# A nanobody against a Haladaptatus DUF1440 domain-containing protein

Target sequence: MASNVKNGFVGGLFSTVVMTVFRESVSVSYPPTADFLARYVGGNPDEHPLGAFFLHALYGAVAGGFFSVAFGEGSNSALNAETEGTIAGLGYGLLLSIFGERVMLGRLVGMTLEEDESTIFHAGHAIYGIALGAWVGSRS

Starting nanobody, numbered sequentially along the chain: QVQLQESGGGLVQPGGSLRLSCAASGDISSILHVGWYRQSPGKQRELVATIFIAGYTKHVYSVKGRFTISRENAKNAWYLQMNSLKPEDTGVYYCHAKLLLFLQSWGQGTQVTVSS

Predicted complex (target, then binder):
Amino acid sequence: MASNVKNGFVGGLFSTVVMTVFRESVSVSYPPTADFLARYVGGNPDEHPLGAFFLHALYGAVAGGFFSVAFGEGSNSALNAETEGTIAGLGYGLLLSIFGERVMLGRLVGMTLEEDESTIFHAGHAIYGIALGAWVGSRS
Amino acid sequence: QVQLQESGGGLVQPGGSLRLSCAASGDISSILHVGWYRQSPGKQRELVATIFIAGYTKHVYSVKGRFTISRENAKNAWYLQMNSLKPEDTGVYYCHAKLLLFLQSWGQGTQVTVSS
Repeated sequence: MASNVKNGFVGGLFSTVVMTVFRESVSVSYPPTADFLARYVGGNPDEHPLGAFFLHALYGAVAGGFFSVAFGEGSNSALNAETEGTIAGLGYGLLLSIFGERVMLGRLVGMTLEEDESTIFHAGHAIYGIALGAWVGSRS
Repeated sequence: QVQLQESGGGLVQPGGSLRLSCAASGDISSILHVGWYRQSPGKQRELVATIFIAGYTKHVYSVKGRFTISRENAKNAWYLQMNSLKPEDTGVYYCHAKLLLFLQSWGQGTQVTVSS
């Protein structure tokens, strides 16, 4: 259990970095934490690069820990825990994406992404979920 | 590190044209996308156009069809061709390079003034 939580935390951190590199390669959107800092601390989102990254990575790591606990036992692990982890991770990442767009950006920051940026946002979180799920599943 | 230097700003009449240039030096291979931002007096800096490493471009609605961002690989330079300029395009234009993760670089800015 404790080892599983640590594994999920590490996996979440790694998966956040993977997602961030993907999004930065095809999108101008800041991570939600940059927009959050600009709204509540002040300035432009581009003025908080380290704070935004650190908070986003911490959020991803914590979310990874929760995923690891929820996935923990592997339902059909006799076949392939990595595959089951990846599928569950994908679903989890997409749910986090909906939460991030609607709650973090929509309610807390008060902004709406353009359609193409929203699509890339969801794709990035799908990548996060796949990476996290494969990581956790492969270590189960 | 990437260093950016803008040029090409100036005073122009409505309907006129300008071409902004952004020259980059340093670790160019680390750049994921280069964009132009502008800041009008009393407003926050806003995106105008971006070109990604793969060649994909994005322009904000207010400049679509009038501004074109481009890249010249041989010179490590990026350009913003601004046609049909309007008074509301007045502001300081900044070149911005996005690198991996939290890394980025800004130029010093070049003034564009559209006035009769």

All structures and binding outcomes here are computed rather than measured.

## CDR3 and the target's helices

The first round makes p.Leu101Tyr + p.Phe102Trp in the binder's CDR3. Leu101 touches target Thr20 and Phe53 and hydrogen-bonds through its backbone to target Glu24, while Phe102 rests against target Pro49, Leu50 and Phe53. The pair is predicted to leave the nanobody less able to bind, so the starting design remains the reference, the best design so far. No reliable pose emerges. The larger rings may crowd the helices, but neither can be blamed individually.

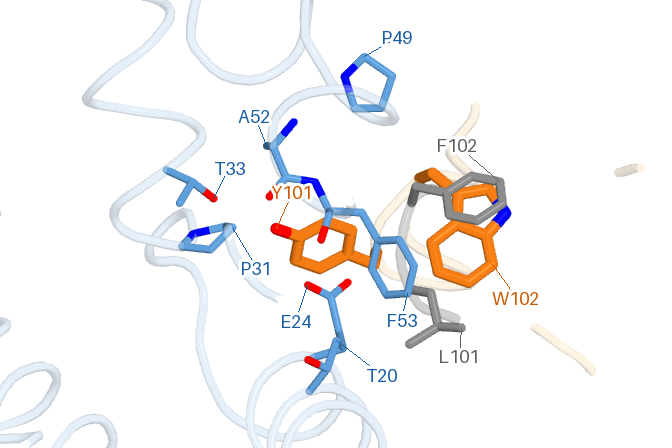
p.Leu101Tyr + p.Phe102Trp, with old side chains gray, new ones orange, and target residues including Thr20, Pro49 and Phe53 blue. Each close-up shows one of several predicted models, with close polar atoms joined by dashes; some don't hold up in repeat predictions, and the text doesn't count them.

The next round makes p.Leu103Phe, at a CDR3 position with no lasting target contact. In the model, this form grips the target less tightly than the reference. Its placement is uncertain, and the contacts do not explain the loss.

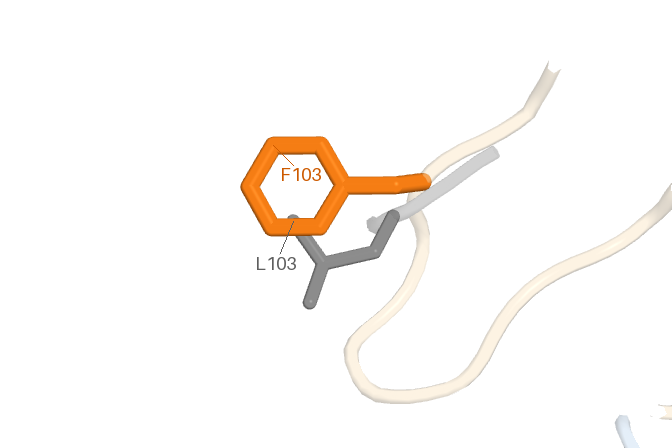
p.Leu103Phe, with no target residue close enough to draw.

## The CDRs around target Glu24 to Val28 and Asp46

The pair p.Phe52Ile + p.Phe102Arg replaces the CDR2 ring lying along target Ser25, Val26 and Ser27, and the CDR3 ring beside target Pro49, Leu50 and Phe53. With both in place, the binder is predicted to fall far short of the reference. There is no dependable pose. Losing aromatic surface and bringing a charge to a nonpolar patch could both contribute.

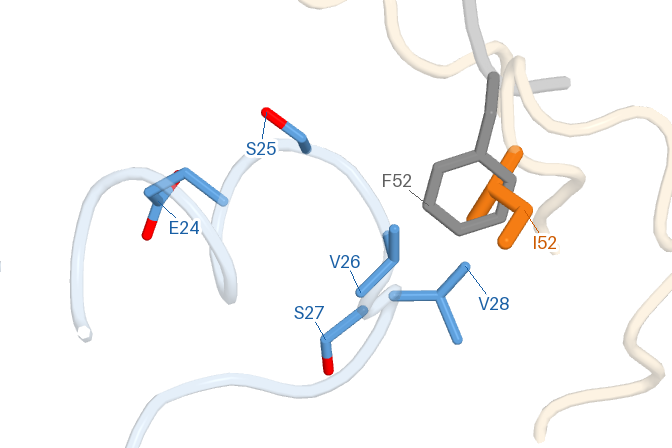
p.Phe52Ile beside target Glu24 through Val28.

In CDR3, p.Leu103Glu + p.Gln104Asn changes a leucine with no steady partner and a glutamine that hydrogen-bonds to the backbone of target Asp46. The computed outcome is a large loss of engagement relative to the reference. The geometry is unresolved, but glutamate might repel target Asp46, and the shorter asparagine might not reach it.

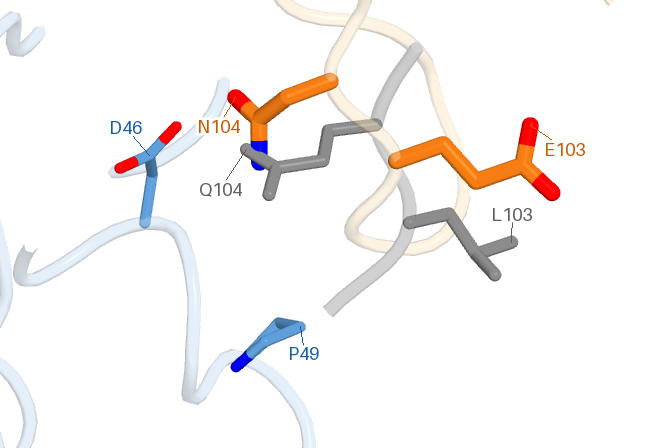
p.Leu103Glu + p.Gln104Asn near target Asp46 and Pro49.

Next comes p.His33Pro + p.Phe52Leu. In CDR1, His33 hydrogen-bonds to the backbone of target Glu24 and Ser27, while binder Phe52 covers target Ser25 to Ser27. The expectation is that the pair greatly weakens binding compared with the reference. No trustworthy complex results. Proline cannot donate histidine's hydrogen bonds and leucine lacks a flat ring, so either could be responsible.

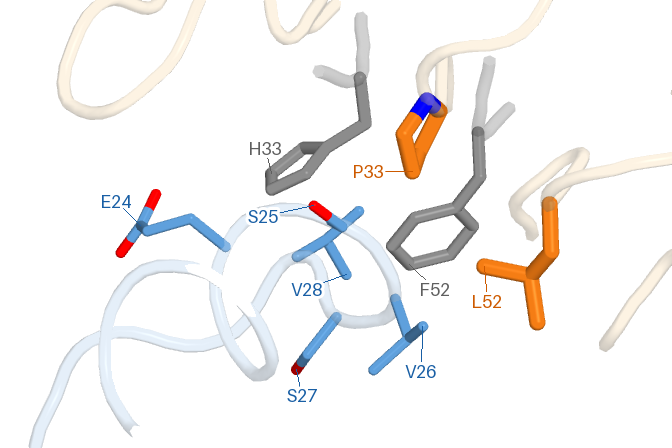
p.His33Pro + p.Phe52Leu beside target Glu24 through Val28.

The substitution p.Leu32Trp enlarges a CDR1 residue that leans on target Glu24. It is predicted to leave the binder far less able to bind than the reference. The model cannot place it reliably; perhaps the bulky indole does not fit this arrangement of the interface.

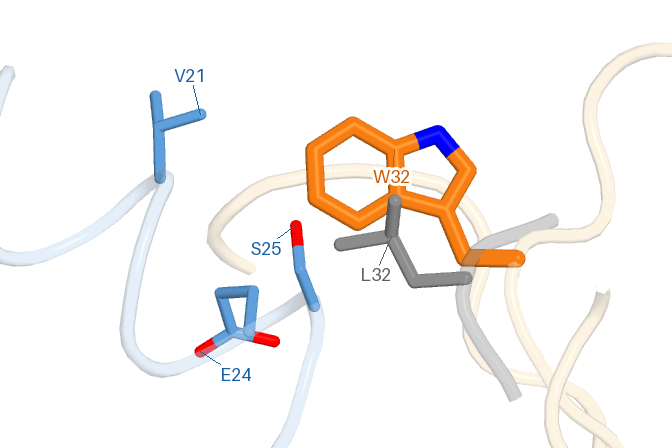
p.Leu32Trp near target Val21, Glu24 and Ser25.

With p.Phe52Gln, the binder's ring over target Ser25 to Ser27 is replaced on its own. This form is computed to grip much less tightly than the reference. It has no convincing pose, but the result suggests that a flexible, polar amide cannot stand in for a broad nonpolar face here.

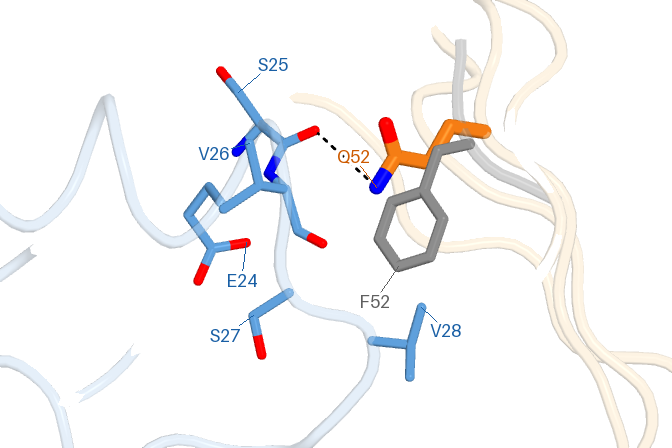
p.Phe52Gln beside target Glu24 through Val28.

The following round, p.Leu32Pro + p.Phe52Tyr, alters the leucine against target Glu24 and the ring against target Ser25 to Ser27. So changed, the binder is expected to underperform the reference by a wide margin. Its position is unsettled. Proline may distort CDR1, or tyrosine's hydroxyl may lack room.

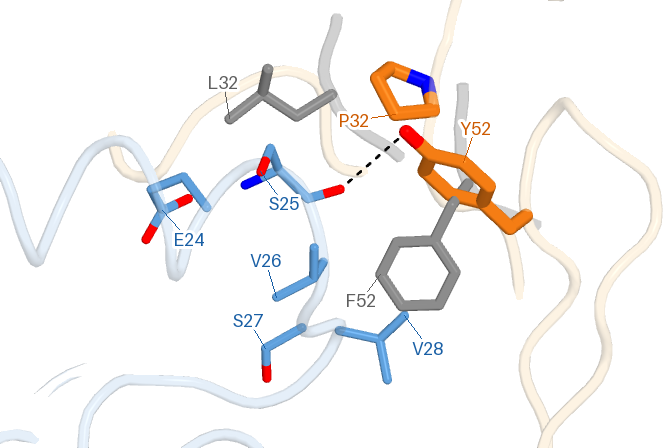
p.Leu32Pro + p.Phe52Tyr beside target Glu24 through Val28.

The pair p.Leu32Trp + p.Gln104Ser changes the leucine touching target Glu24 and the glutamine bonded to the backbone of target Asp46. The predicted outcome for engagement is an improvement, and this variant becomes the reference.

The pose shifts. Binder Trp32 meets target Val21 as well as Glu24, Ser104 hydrogen-bonds to target Asp46, and Phe102 gains contact with target Thr20, Pro31 and Ala52. In exchange, binder His33 loses its bond to target Glu24, Lys58 its salt bridge to target Glu114, and Lys98 its packing against target Glu24. Since p.Leu32Trp alone fares badly, the smaller Ser104 plausibly allows a pose that accommodates the indole. Serine is not tested alone, so its independent value is unknown.

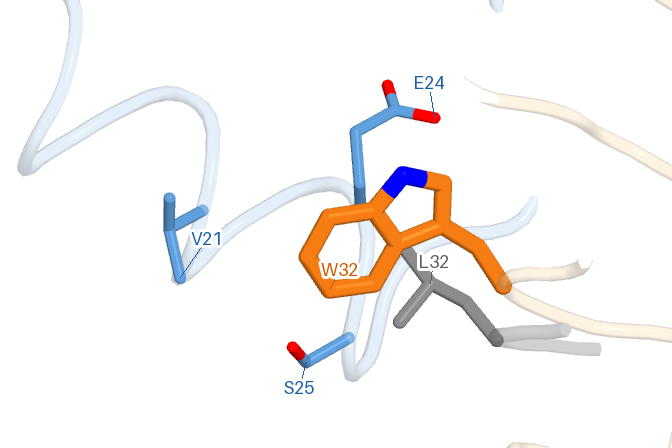
p.Leu32Trp with target Val21, Glu24 and Ser25.

On this background comes p.Phe52Ile + p.Leu101Met. Binder Phe52 still lies along target Ser25 to Ser27, and Leu101 now touches only target Phe53. The variant is predicted to be far less able to bind than the reference, and yields no credible pose. Methionine's share is unknown, but every variant lacking Phe52 has fared much worse, which points to that ring.

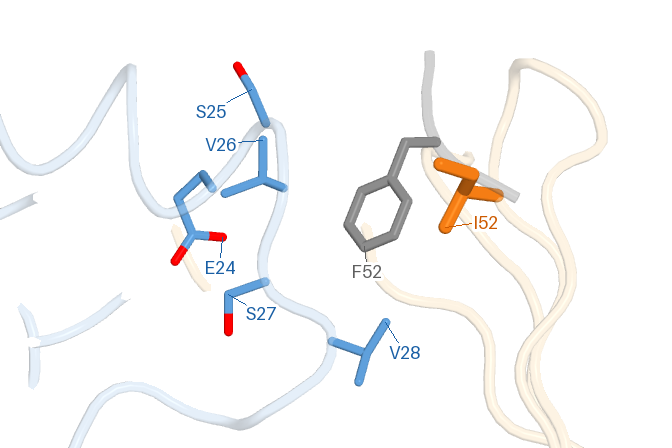
p.Phe52Ile with target Glu24 through Val28.

## The target loop from Val26 to Tyr30

The substitution p.Lys98Arg changes a CDR3 residue that forms a salt bridge with target Glu24. This form is modelled to grip more tightly and is carried forward as the reference.

Arg98 keeps the salt bridge, adds a hydrogen bond to the backbone of target Val28, and lies against target Tyr30. Binder His33 also gains contact with target Val28, while Ser104 loses its bond to target Asp46. Arginine's flat guanidinium group carries the same charge as lysine's amine but spreads its donors more widely, probably letting it serve helix and loop together.

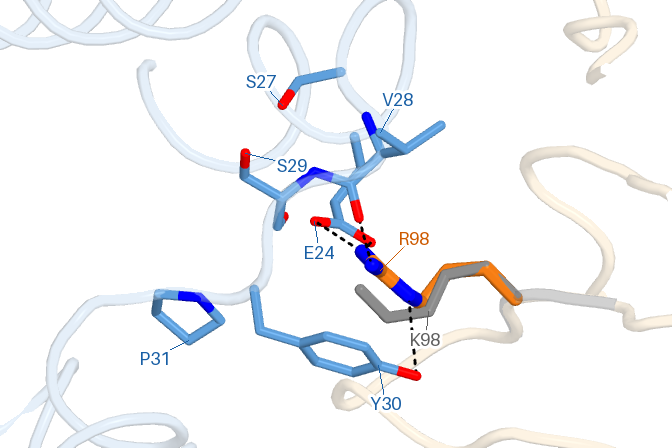
p.Lys98Arg among target residues including Glu24, Val28 and Tyr30.

Next is p.Tyr56Pro + p.Arg98Phe. Tyr56, in CDR2, only grazes target Val26, whereas Arg98 engages target Glu24, Val28 and Tyr30. With these substitutions, the binder is predicted to trail the reference badly. No firm pose is available. Phenylalanine cannot supply arginine's salt bridge or hydrogen bond, and proline may also strain CDR2.

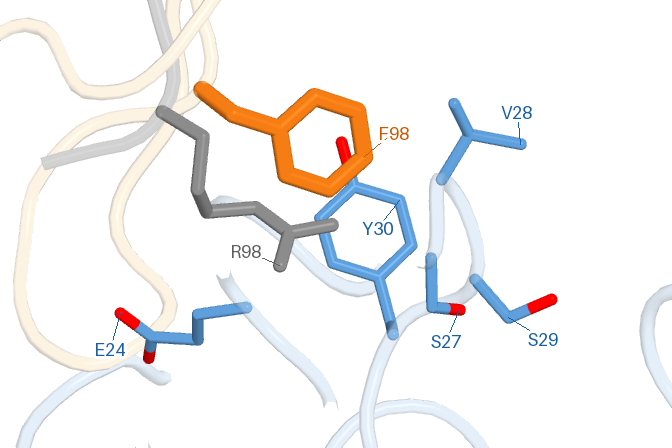
p.Arg98Phe among target residues including Glu24, Val28 and Tyr30.

The pair p.Tyr56Arg + p.Leu103Phe replaces the tyrosine brushing target Val26 and a leucine that by now touches target Pro49. The computed outcome is better engagement, and both substitutions join the reference.

Arg56 hydrogen-bonds to the backbone of target Val26, Phe103 spans target Pro49 and Leu50, and binder Lys58 regains its salt bridge with target Glu114. Although p.Leu103Phe is unfavorable in the starting design, the position now reaches a nonpolar surface where a ring could be useful. Alternatively, Arg56 may supply the gain; this round cannot separate them.

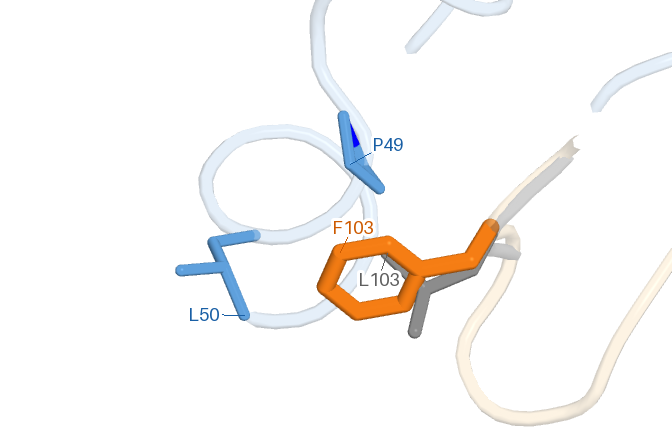
p.Leu103Phe beside target Pro49 and Leu50.

## CDR3 on either side of Phe102

The substitution p.Leu100Pro affects a residue that touches target Val21 in the starting design but has no consistent partner in the reference. The expectation is that it leaves binding about unchanged, so the reference keeps Leu100. Proline finds no stable contact either, which suggests that this side chain now matters little.

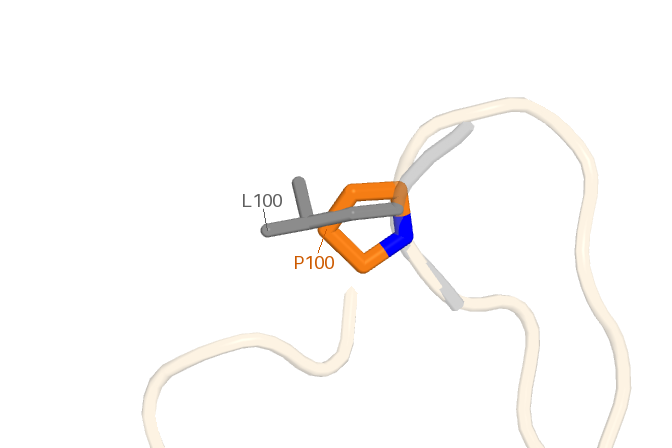
p.Leu100Pro, with no target residue near enough to draw.

In p.Leu101Phe + p.Ser104Arg, the outgoing leucine rests on target Phe53, and the serine only skims target Tyr30 and Asp46. The variant is predicted to be less able to bind, and the reference stands.

Phe101 still meets target Phe53, and Arg104 presses against target Tyr30 and Asp46. However, binder His33 loses contact with target Val28, Phe52 with target Ser25, and Arg98 with target Tyr30. The added bulk may gain local contact at the expense of the surrounding fit, though neither substitution is isolated.

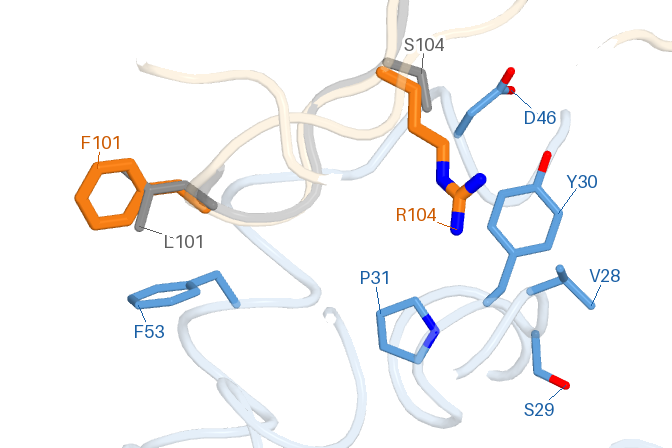
p.Leu101Phe + p.Ser104Arg near target residues including Tyr30, Asp46 and Phe53.

## The whole interface

The best design overall carries p.Leu32Trp + p.Tyr56Arg + p.Lys98Arg + p.Leu103Phe + p.Gln104Ser. It is predicted to bind far better than the starting nanobody, with a confidently modelled interface.

Final sequence: QVQLQESGGGLVQPGGSLRLSCAASGDISSIWHVGWYRQSPGKQRELVATIFIAGRTKHVYSVKGRFTISRENAKNAWYLQMNSLKPEDTGVYYCHARLLLFFSSWGQGTQVTVSS

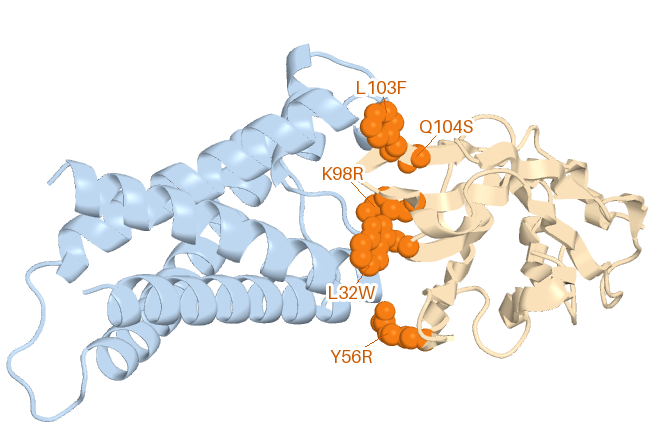
The final complex, with the target pale blue, the binder pale orange, and side chains that differ from the start as orange spheres.

The predictions favor a binder that covers target Ser25 to Val28 with Phe52, supported by binder Leu47 and Thr50 against target Val28. They favor hydrogen-bonding side chains facing the backbone of this stretch, as binder His33, Arg56 and Arg98 do. Positive charges suit the acidic residues nearby: Arg98 pairs with target Glu24, and Lys58 with target Glu114, Asp116 and Glu117.

Against the helices, the predictions favor nonpolar side chains. Binder Phe102 sits among target residues including Thr20, Ala52, Phe53 and His56, flanked by binder Leu101 and Phe103. Trp32 covers target Val21, Glu24 and Ser25, but is favored only alongside the small Ser104. Framework Trp106 adds a hydrogen bond to target Asp46.

The predictions argue most clearly against replacing binder Phe52. On the weaker evidence of paired substitutions, they also discourage rings at binder positions 98 and 101, tryptophan at 102, charges at 102 to 104, and proline at 32, 33 or 56, although proline is tolerated at 100.